The target is a bacterial DUF4258 domain-containing protein.

Target sequence: MNNSEKDSILFEIITPLGFVVRTTVGYWNIISTVKHPIMQNRLEDVMQTLMSPDEIRVSKNDEKVFLFYRADGNKRWVCAVSKKLEIDGFLITAYRTSAIKEGILLWQK

Starting binder sequence: NLTAEESRLAIRYGGLLLAFLYENGFTEENERKFREYAKKRLKLTESQMKLVEEFAKEIKGYFDEYTEEYGEDYEERRRQ

Every structure and outcome here is a computed prediction, and none comes from measurement.

What happens when the binder's Asp64, in helix 3, changes to Ser and its loop residue Glu72 to Gln?

Result: A predicted loss, so the starting design remains the baseline. Asp64 and Ser64 both only graze target Lys35, and position 72 has no lasting contact either way. Both replacements remove negative charge, and binder Tyr37 loses its hydrogen bond to target Asn3, but the cause is unclear.

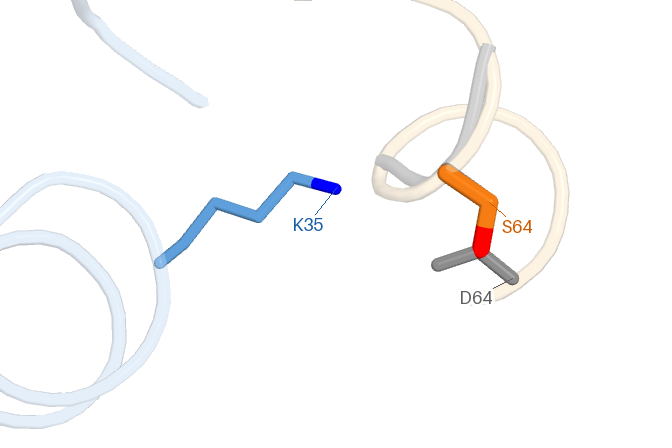
Asp64 to Ser near target Lys35, with the old side chain gray, the new one orange and target residues blue. The close-ups each come from a single predicted structure, whose polar contacts are dashed; only those that persist from model to model count as bonds in the text.

How does the binder respond to Gly15 to Ala and Ala19 to Val, both in helix 1?

Result: The modelled interface improves, and this design becomes the baseline. Gly15 hardly reached target Tyr27 and Phe90, whereas Ala15 rests against both rings. Val19 keeps the contact with target Ile30 and adds Gly26 and Tyr27. Slightly larger nonpolar side chains probably fill spare room on this hydrophobic surface.

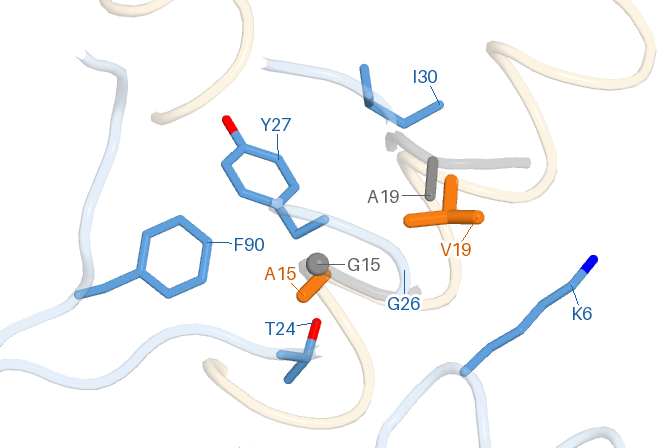
Gly15 to Ala and Ala19 to Val, with target Gly26, Tyr27, Ile30 and Phe90.

What follows from Phe63 to Gly in helix 3, with Tyr66 to Glu in the loop after it?

Result: The predicted effect is negative. Phe63 lay against target Ile31, Lys35, Ile92 and Thr93, while Gly63 makes only faint contact. Tyr66 hydrogen-bonded to target Ser59 and nestled among Val65, Leu67, Val81, Tyr95 and Lys101; Glu66 merely brushes Thr93. Removing both rings likely leaves much nonpolar surface uncovered.

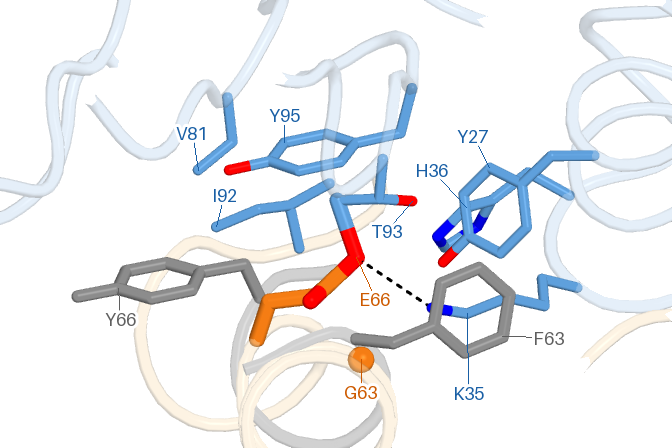
Phe63 to Gly and Tyr66 to Glu, with target Lys35, Val81, Ile92 and Tyr95.

And if Ile11 in helix 1 and Phe63 in helix 3 both become Leu?

Result: The pair is predicted to boost binding and is carried forward. Leu11 touches target Leu85 and Phe90, as Ile11 did. Leu63 covers less than Phe63, meeting target Tyr27 and Lys35, but neighbouring binder Asp64 now forms a salt bridge with that lysine. This charge pairing may contribute, though neither replacement can be credited alone.

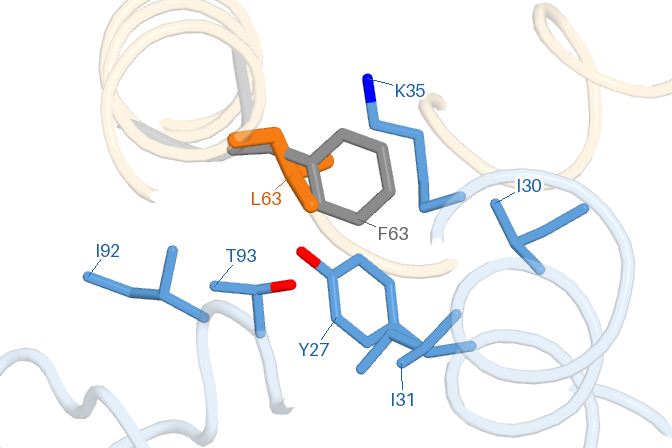
Phe63 to Leu among target Tyr27, Ile31, Lys35 and Ile92.

What comes of Leu16 to Val in helix 1 and Glu58 to Asp in helix 3?

Result: The prediction is essentially unchanged, and the baseline stays. Val16 loosens the contact Leu16 had with target Asp7. Asp58, like Glu58, pairs with target Lys83 while lying near the like-charged Asp62, so a shorter acid appears able to do the same job.

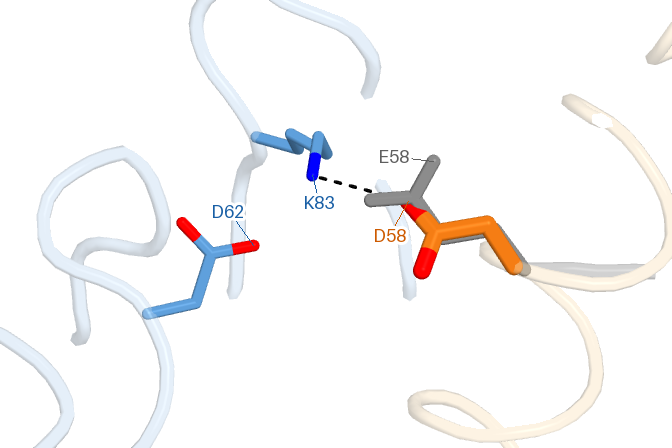
Glu58 to Asp beside target Asp62 and Lys83.

How does a design fare with Thr3 to Ile, in the opening loop, and Leu11 to Ile?

Result: The modelled interaction gets weaker. The binder shifts, position 3 loses its faint contact with target Glu86, and Ile11 leaves target Leu85 and Phe90. The salt bridge from binder Arg12 to target Asp7 also breaks. Ile11 reached its partners in earlier designs, so its shape alone does not explain this.

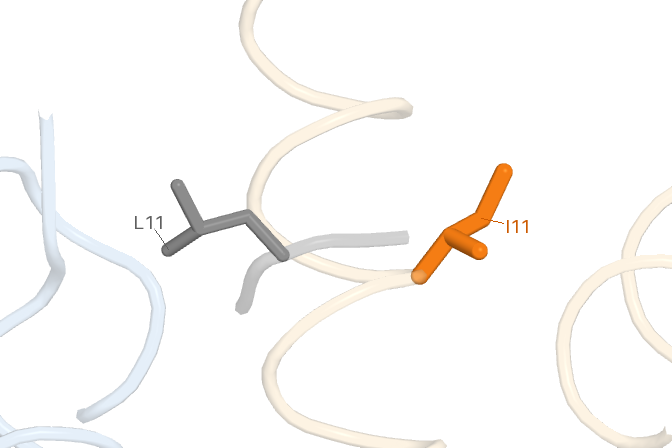
Leu11 to Ile, with the old binder laid onto the new pose and no target residue close enough to draw.

What is the effect of Leu63 to Phe together with Glu69 to Ile in the final loop?

Result: The modelled interface deteriorates. Phe63 spreads across target Ile30, Ile31, Lys35, Ile92 and Thr93. However, Ile69 gives up the salt bridge Glu69 made with target Lys101 and its backbone hydrogen bond to Thr97. The broader packing apparently cannot make up for losing this polar anchor.

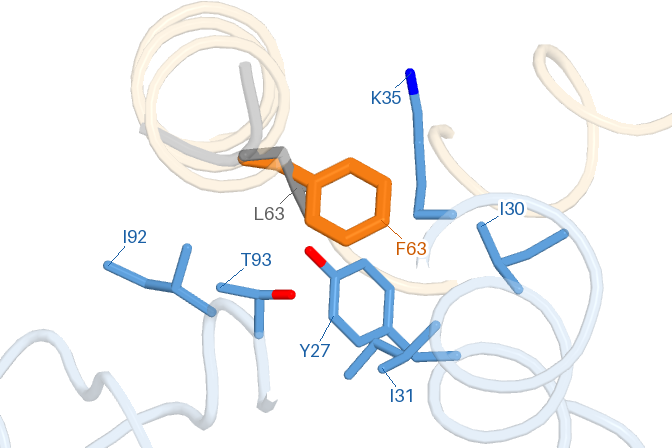
Leu63 to Phe among target Ile30, Ile31, Lys35, Ile92 and Thr93.

Within helix 1, what do Leu11 to Ala and Phe20 to Tyr do?

Result: They bring a predicted gain and form the new baseline. Ala11 only skims target Leu85 and Phe90, and Tyr20 drops the contact Phe20 had with target Met1. Binder Ala4 comes to rest on target Ile87. A smaller residue at 11 might let the helix settle differently, but the contacts offer no clear explanation.

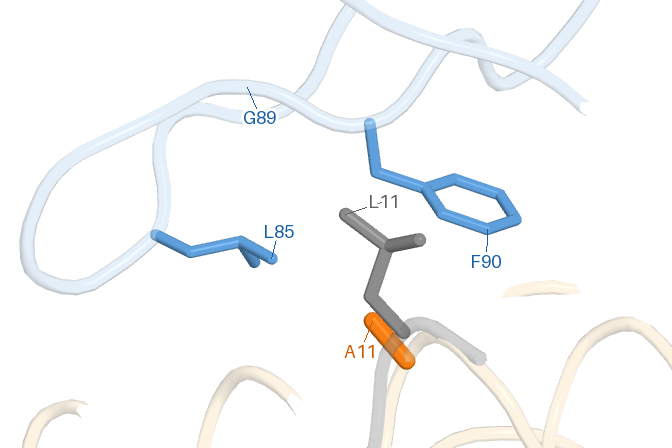
Leu11 to Ala beside target Leu85, Gly89 and Phe90.

Suppose Ala11 changes to Leu and its neighbour Arg12 to His?

Result: The predicted loss is large. Leu11 regains target Leu85 and Phe90, while His12 still touches target Asp7 but without the salt bridge. Histidine is shorter than arginine and mostly uncharged. Since Leu11 served in an earlier baseline, the missing charge pair is a likely contributor.

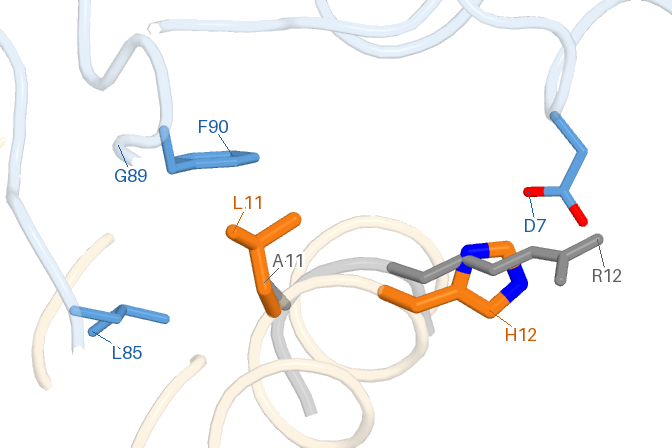
Ala11 to Leu and Arg12 to His, with target Asp7, Leu85 and Phe90.

Where do Tyr13 to Gln in helix 1 and Glu68 to Trp in the final loop lead?

Result: This design is predicted to diminish binding. Position 13 stays only marginally in touch with target Asp7. Glu68 lay against target Thr97, but the bulky Trp68 finds no stable partner. Binder Tyr66 also loses its hydrogen bond to target Ser59, suggesting a disturbed loop.

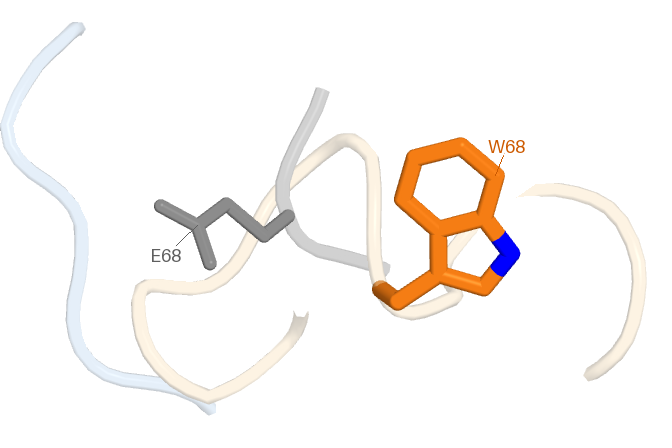
Glu68 to Trp, with the old binder laid onto the new pose and no target residue near enough to show.

What about Glu58 to Arg and Tyr62 to Asn, a turn apart in helix 3?

Result: The predicted effect is negative. Arg58 turns a salt bridge with target Lys83 into a meeting of positive charges. Asn62 hydrogen-bonds to that lysine and still touches target Ile92, but loses the tyrosine's hydrogen bond to target Asp62 and its contact with Val65. Repulsion and reduced coverage could both matter.

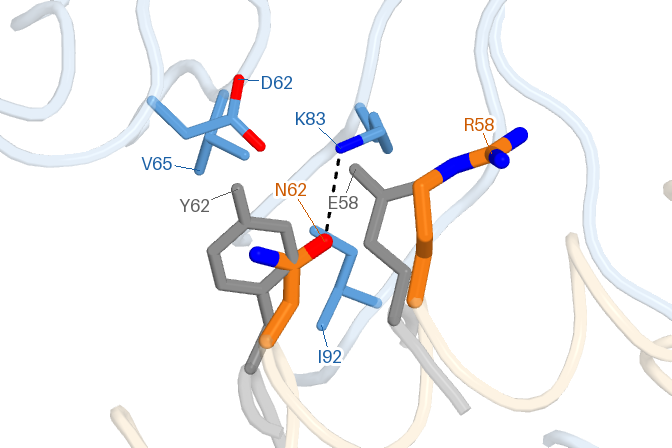
Glu58 to Arg and Tyr62 to Asn, with target Asp62, Val65, Lys83 and Ile92.

How do Glu23 to Tyr in helix 1 and Glu68 to Arg affect the complex?

Result: The modelled interaction weakens. Tyr23 leans on target Lys6 and Ile30, replacing the salt bridge between Glu23 and Lys6, and Arg68 leaves target Thr97. A ring may be a poor substitute for an acid facing lysine, although either replacement could be responsible.

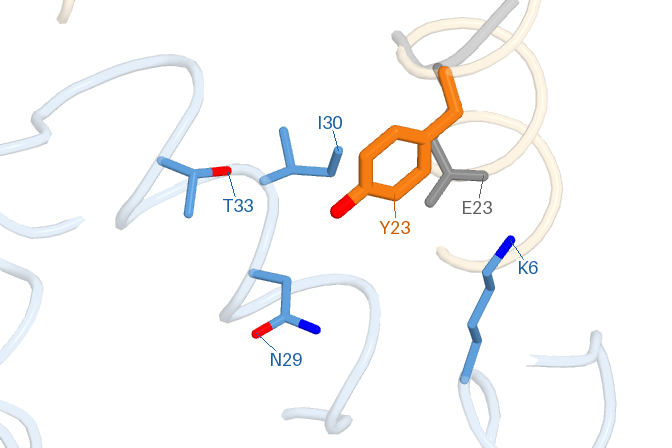
Glu23 to Tyr near target Lys6 and Ile30.

What does the model make of Val19 to Leu with Glu69 to Lys?

Result: The modelled interface deteriorates sharply. Leu19 keeps target Gly26 and Ile30 but trades Tyr27 for Lys6. Lys69 loses the salt bridge to target Lys101, which it would tend to repel. Charge reversal and a poorer fit beside target Tyr27 are both plausible causes.

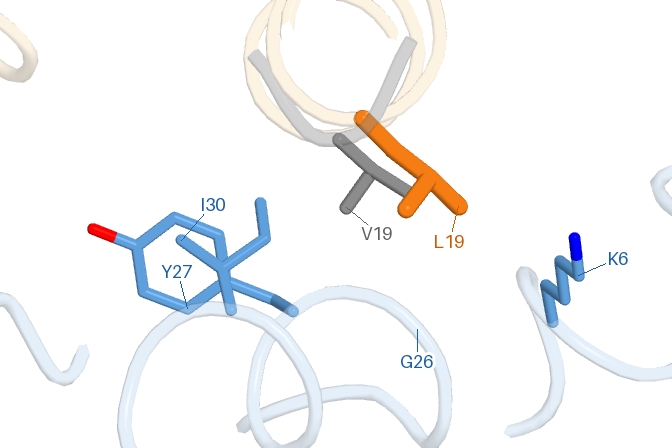
Val19 to Leu among target Lys6, Gly26, Tyr27 and Ile30.

What happens with Leu63 to Tyr and Glu68 to Asn?

Result: The predicted effect is strongly negative. Tyr63 touches target Lys35, as Leu63 did, while Asn68 loses target Thr97. The binder moves, and the salt bridges from its Asp64 to target Lys35 and its Glu69 to target Lys101 disappear. That rearrangement probably matters more than the local changes.

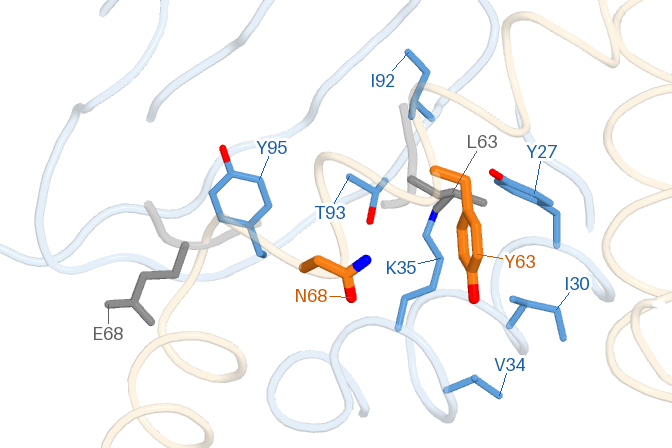
Leu63 to Tyr and Glu68 to Asn, with target Lys35, Ile92 and Tyr95.

How does Tyr37 to Trp in helix 2 combine with Phe55 to Val in helix 3?

Result: The combination gives a predicted loss. Trp37 stays against target Asn3 but lacks the tyrosine's hydrogen bond. Val55 no longer reaches target Leu85 and Phe90, which Phe55 covered, so it is probably too short for this hydrophobic patch.

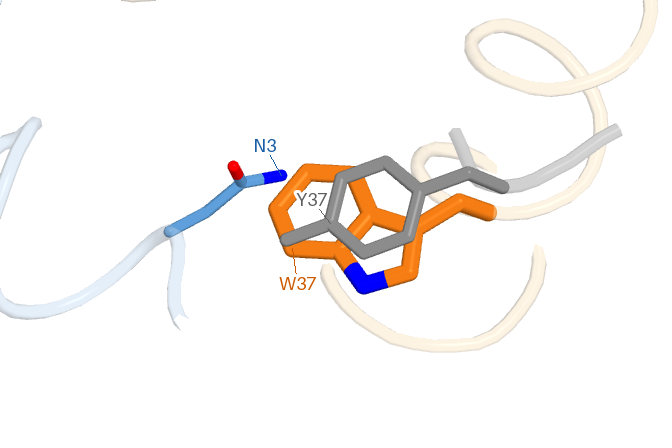
Tyr37 to Trp beside target Asn3.

In the final loop, what follows from Tyr66 to Phe and Glu68 to Gly?

Result: The modelled interaction gets much weaker. Without a hydroxyl, Phe66 cannot hydrogen-bond to target Ser59. It keeps target Val65 and Val81 and adds Thr93, but loses Leu67, Tyr95 and Lys101 as the binder shifts. Gly68 leaves target Thr97 and may make the loop floppier.

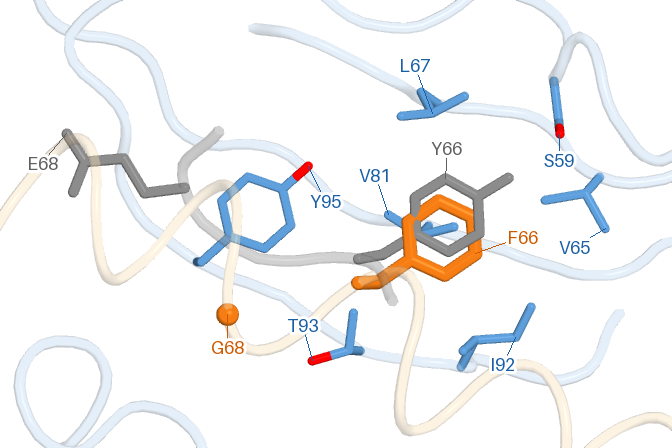
Tyr66 to Phe and Glu68 to Gly, with target Ser59, Val65, Leu67, Val81 and Tyr95.

What if Tyr22 in helix 1 becomes Phe, and Glu68 becomes Lys?

Result: These replacements are predicted to diminish binding. Phe22 preserves the tyrosine's contacts with target Ile30, Val34 and Lys35. Lys68 loses target Thr97, and binder Tyr66 loses its bond to target Ser59. That points tentatively to the loop as the source of the loss.

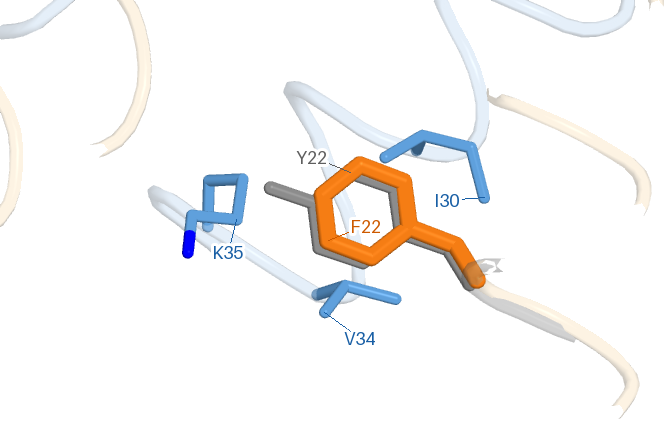
Tyr22 to Phe against target Ile30, Val34 and Lys35.

How does the binder do with Arg12 to Gln and Leu63 to Phe?

Result: The modelled interface deteriorates. Gln12 offers target Asp7 a neutral hydrogen bond in place of a salt bridge. Phe63 again reaches target Ile30, Ile31, Ile92 and Thr93 as well as Lys35, without a net benefit. As with His12, the lost positive charge may be costly.

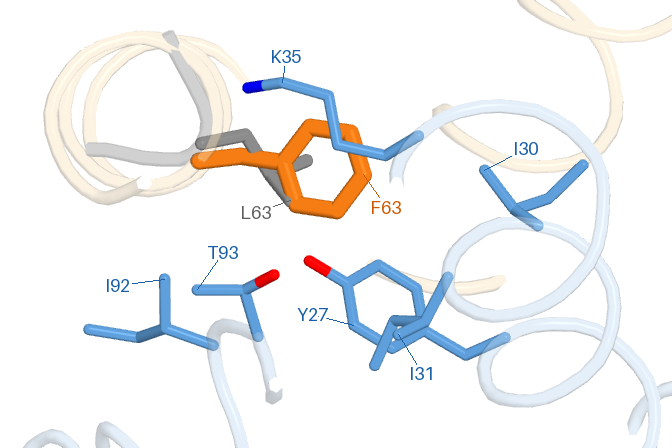
Leu63 to Phe, with target Ile30, Ile31, Lys35, Ile92 and Thr93.

What results from Tyr66 to Val and Thr67 to Trp, side by side in the final loop?

Result: A large predicted loss. Val66 retains none of the tyrosine's contacts. Thr67 had only grazed target His36 and Tyr95, whereas Trp67 settles against target Leu67, Val81, Ile92 and Thr93 and makes a backbone hydrogen bond to Tyr95. The binder shifts, and the new ring seems unable to stand in for Tyr66.

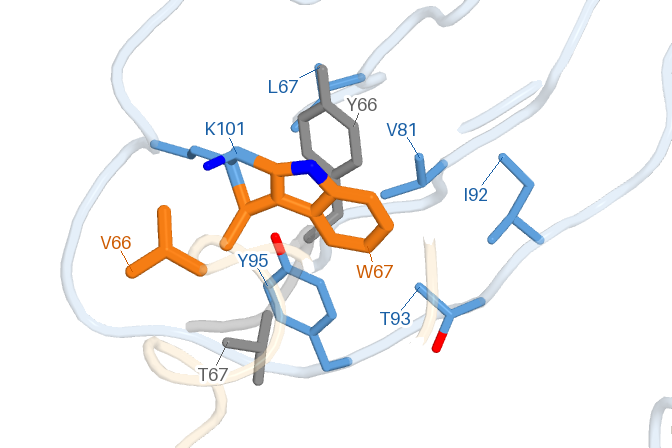
Tyr66 to Val and Thr67 to Trp near target Leu67, Val81, Ile92 and Tyr95, with the old binder laid onto the new pose.

The best design overall carries Ile11 to Ala, Gly15 to Ala, Ala19 to Val, Phe20 to Tyr and Phe63 to Leu. It shows a large predicted gain over the start, and its interface is modelled with confidence.

Final binder sequence: NLTAEESRLAARYGALLLVYLYENGFTEENERKFREYAKKRLKLTESQMKLVEEFAKEIKGYLDEYTEEYGEDYEERRRQ

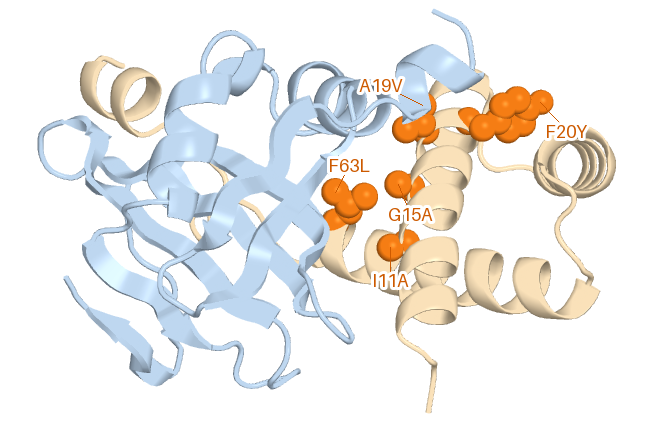
The final complex, with the target pale blue, the binder pale orange and side chains that differ from the start as orange spheres.

Because replacements came in pairs, preferences at single positions are inferences. The predictions favor compact nonpolar residues at binder positions 15 and 19, facing target Tyr27, Ile30 and Phe90, along with Ala at 11 and Leu at 63. They favor aromatic rings at binder 22 and 55, and tyrosines at 37, 62 and 66 that hydrogen-bond to target Asn3, Asp62 and Ser59, respectively.

They also favor complementary charges: binder Arg12 opposite target Asp7, and acids at binder 23, 58, 64 and 69 opposite target Lys6, Lys83, Lys35 and Lys101. They argue against removing or reversing these charges, and against replacing binder Tyr66 or Glu68, since every design that does so is predicted to bind more weakly.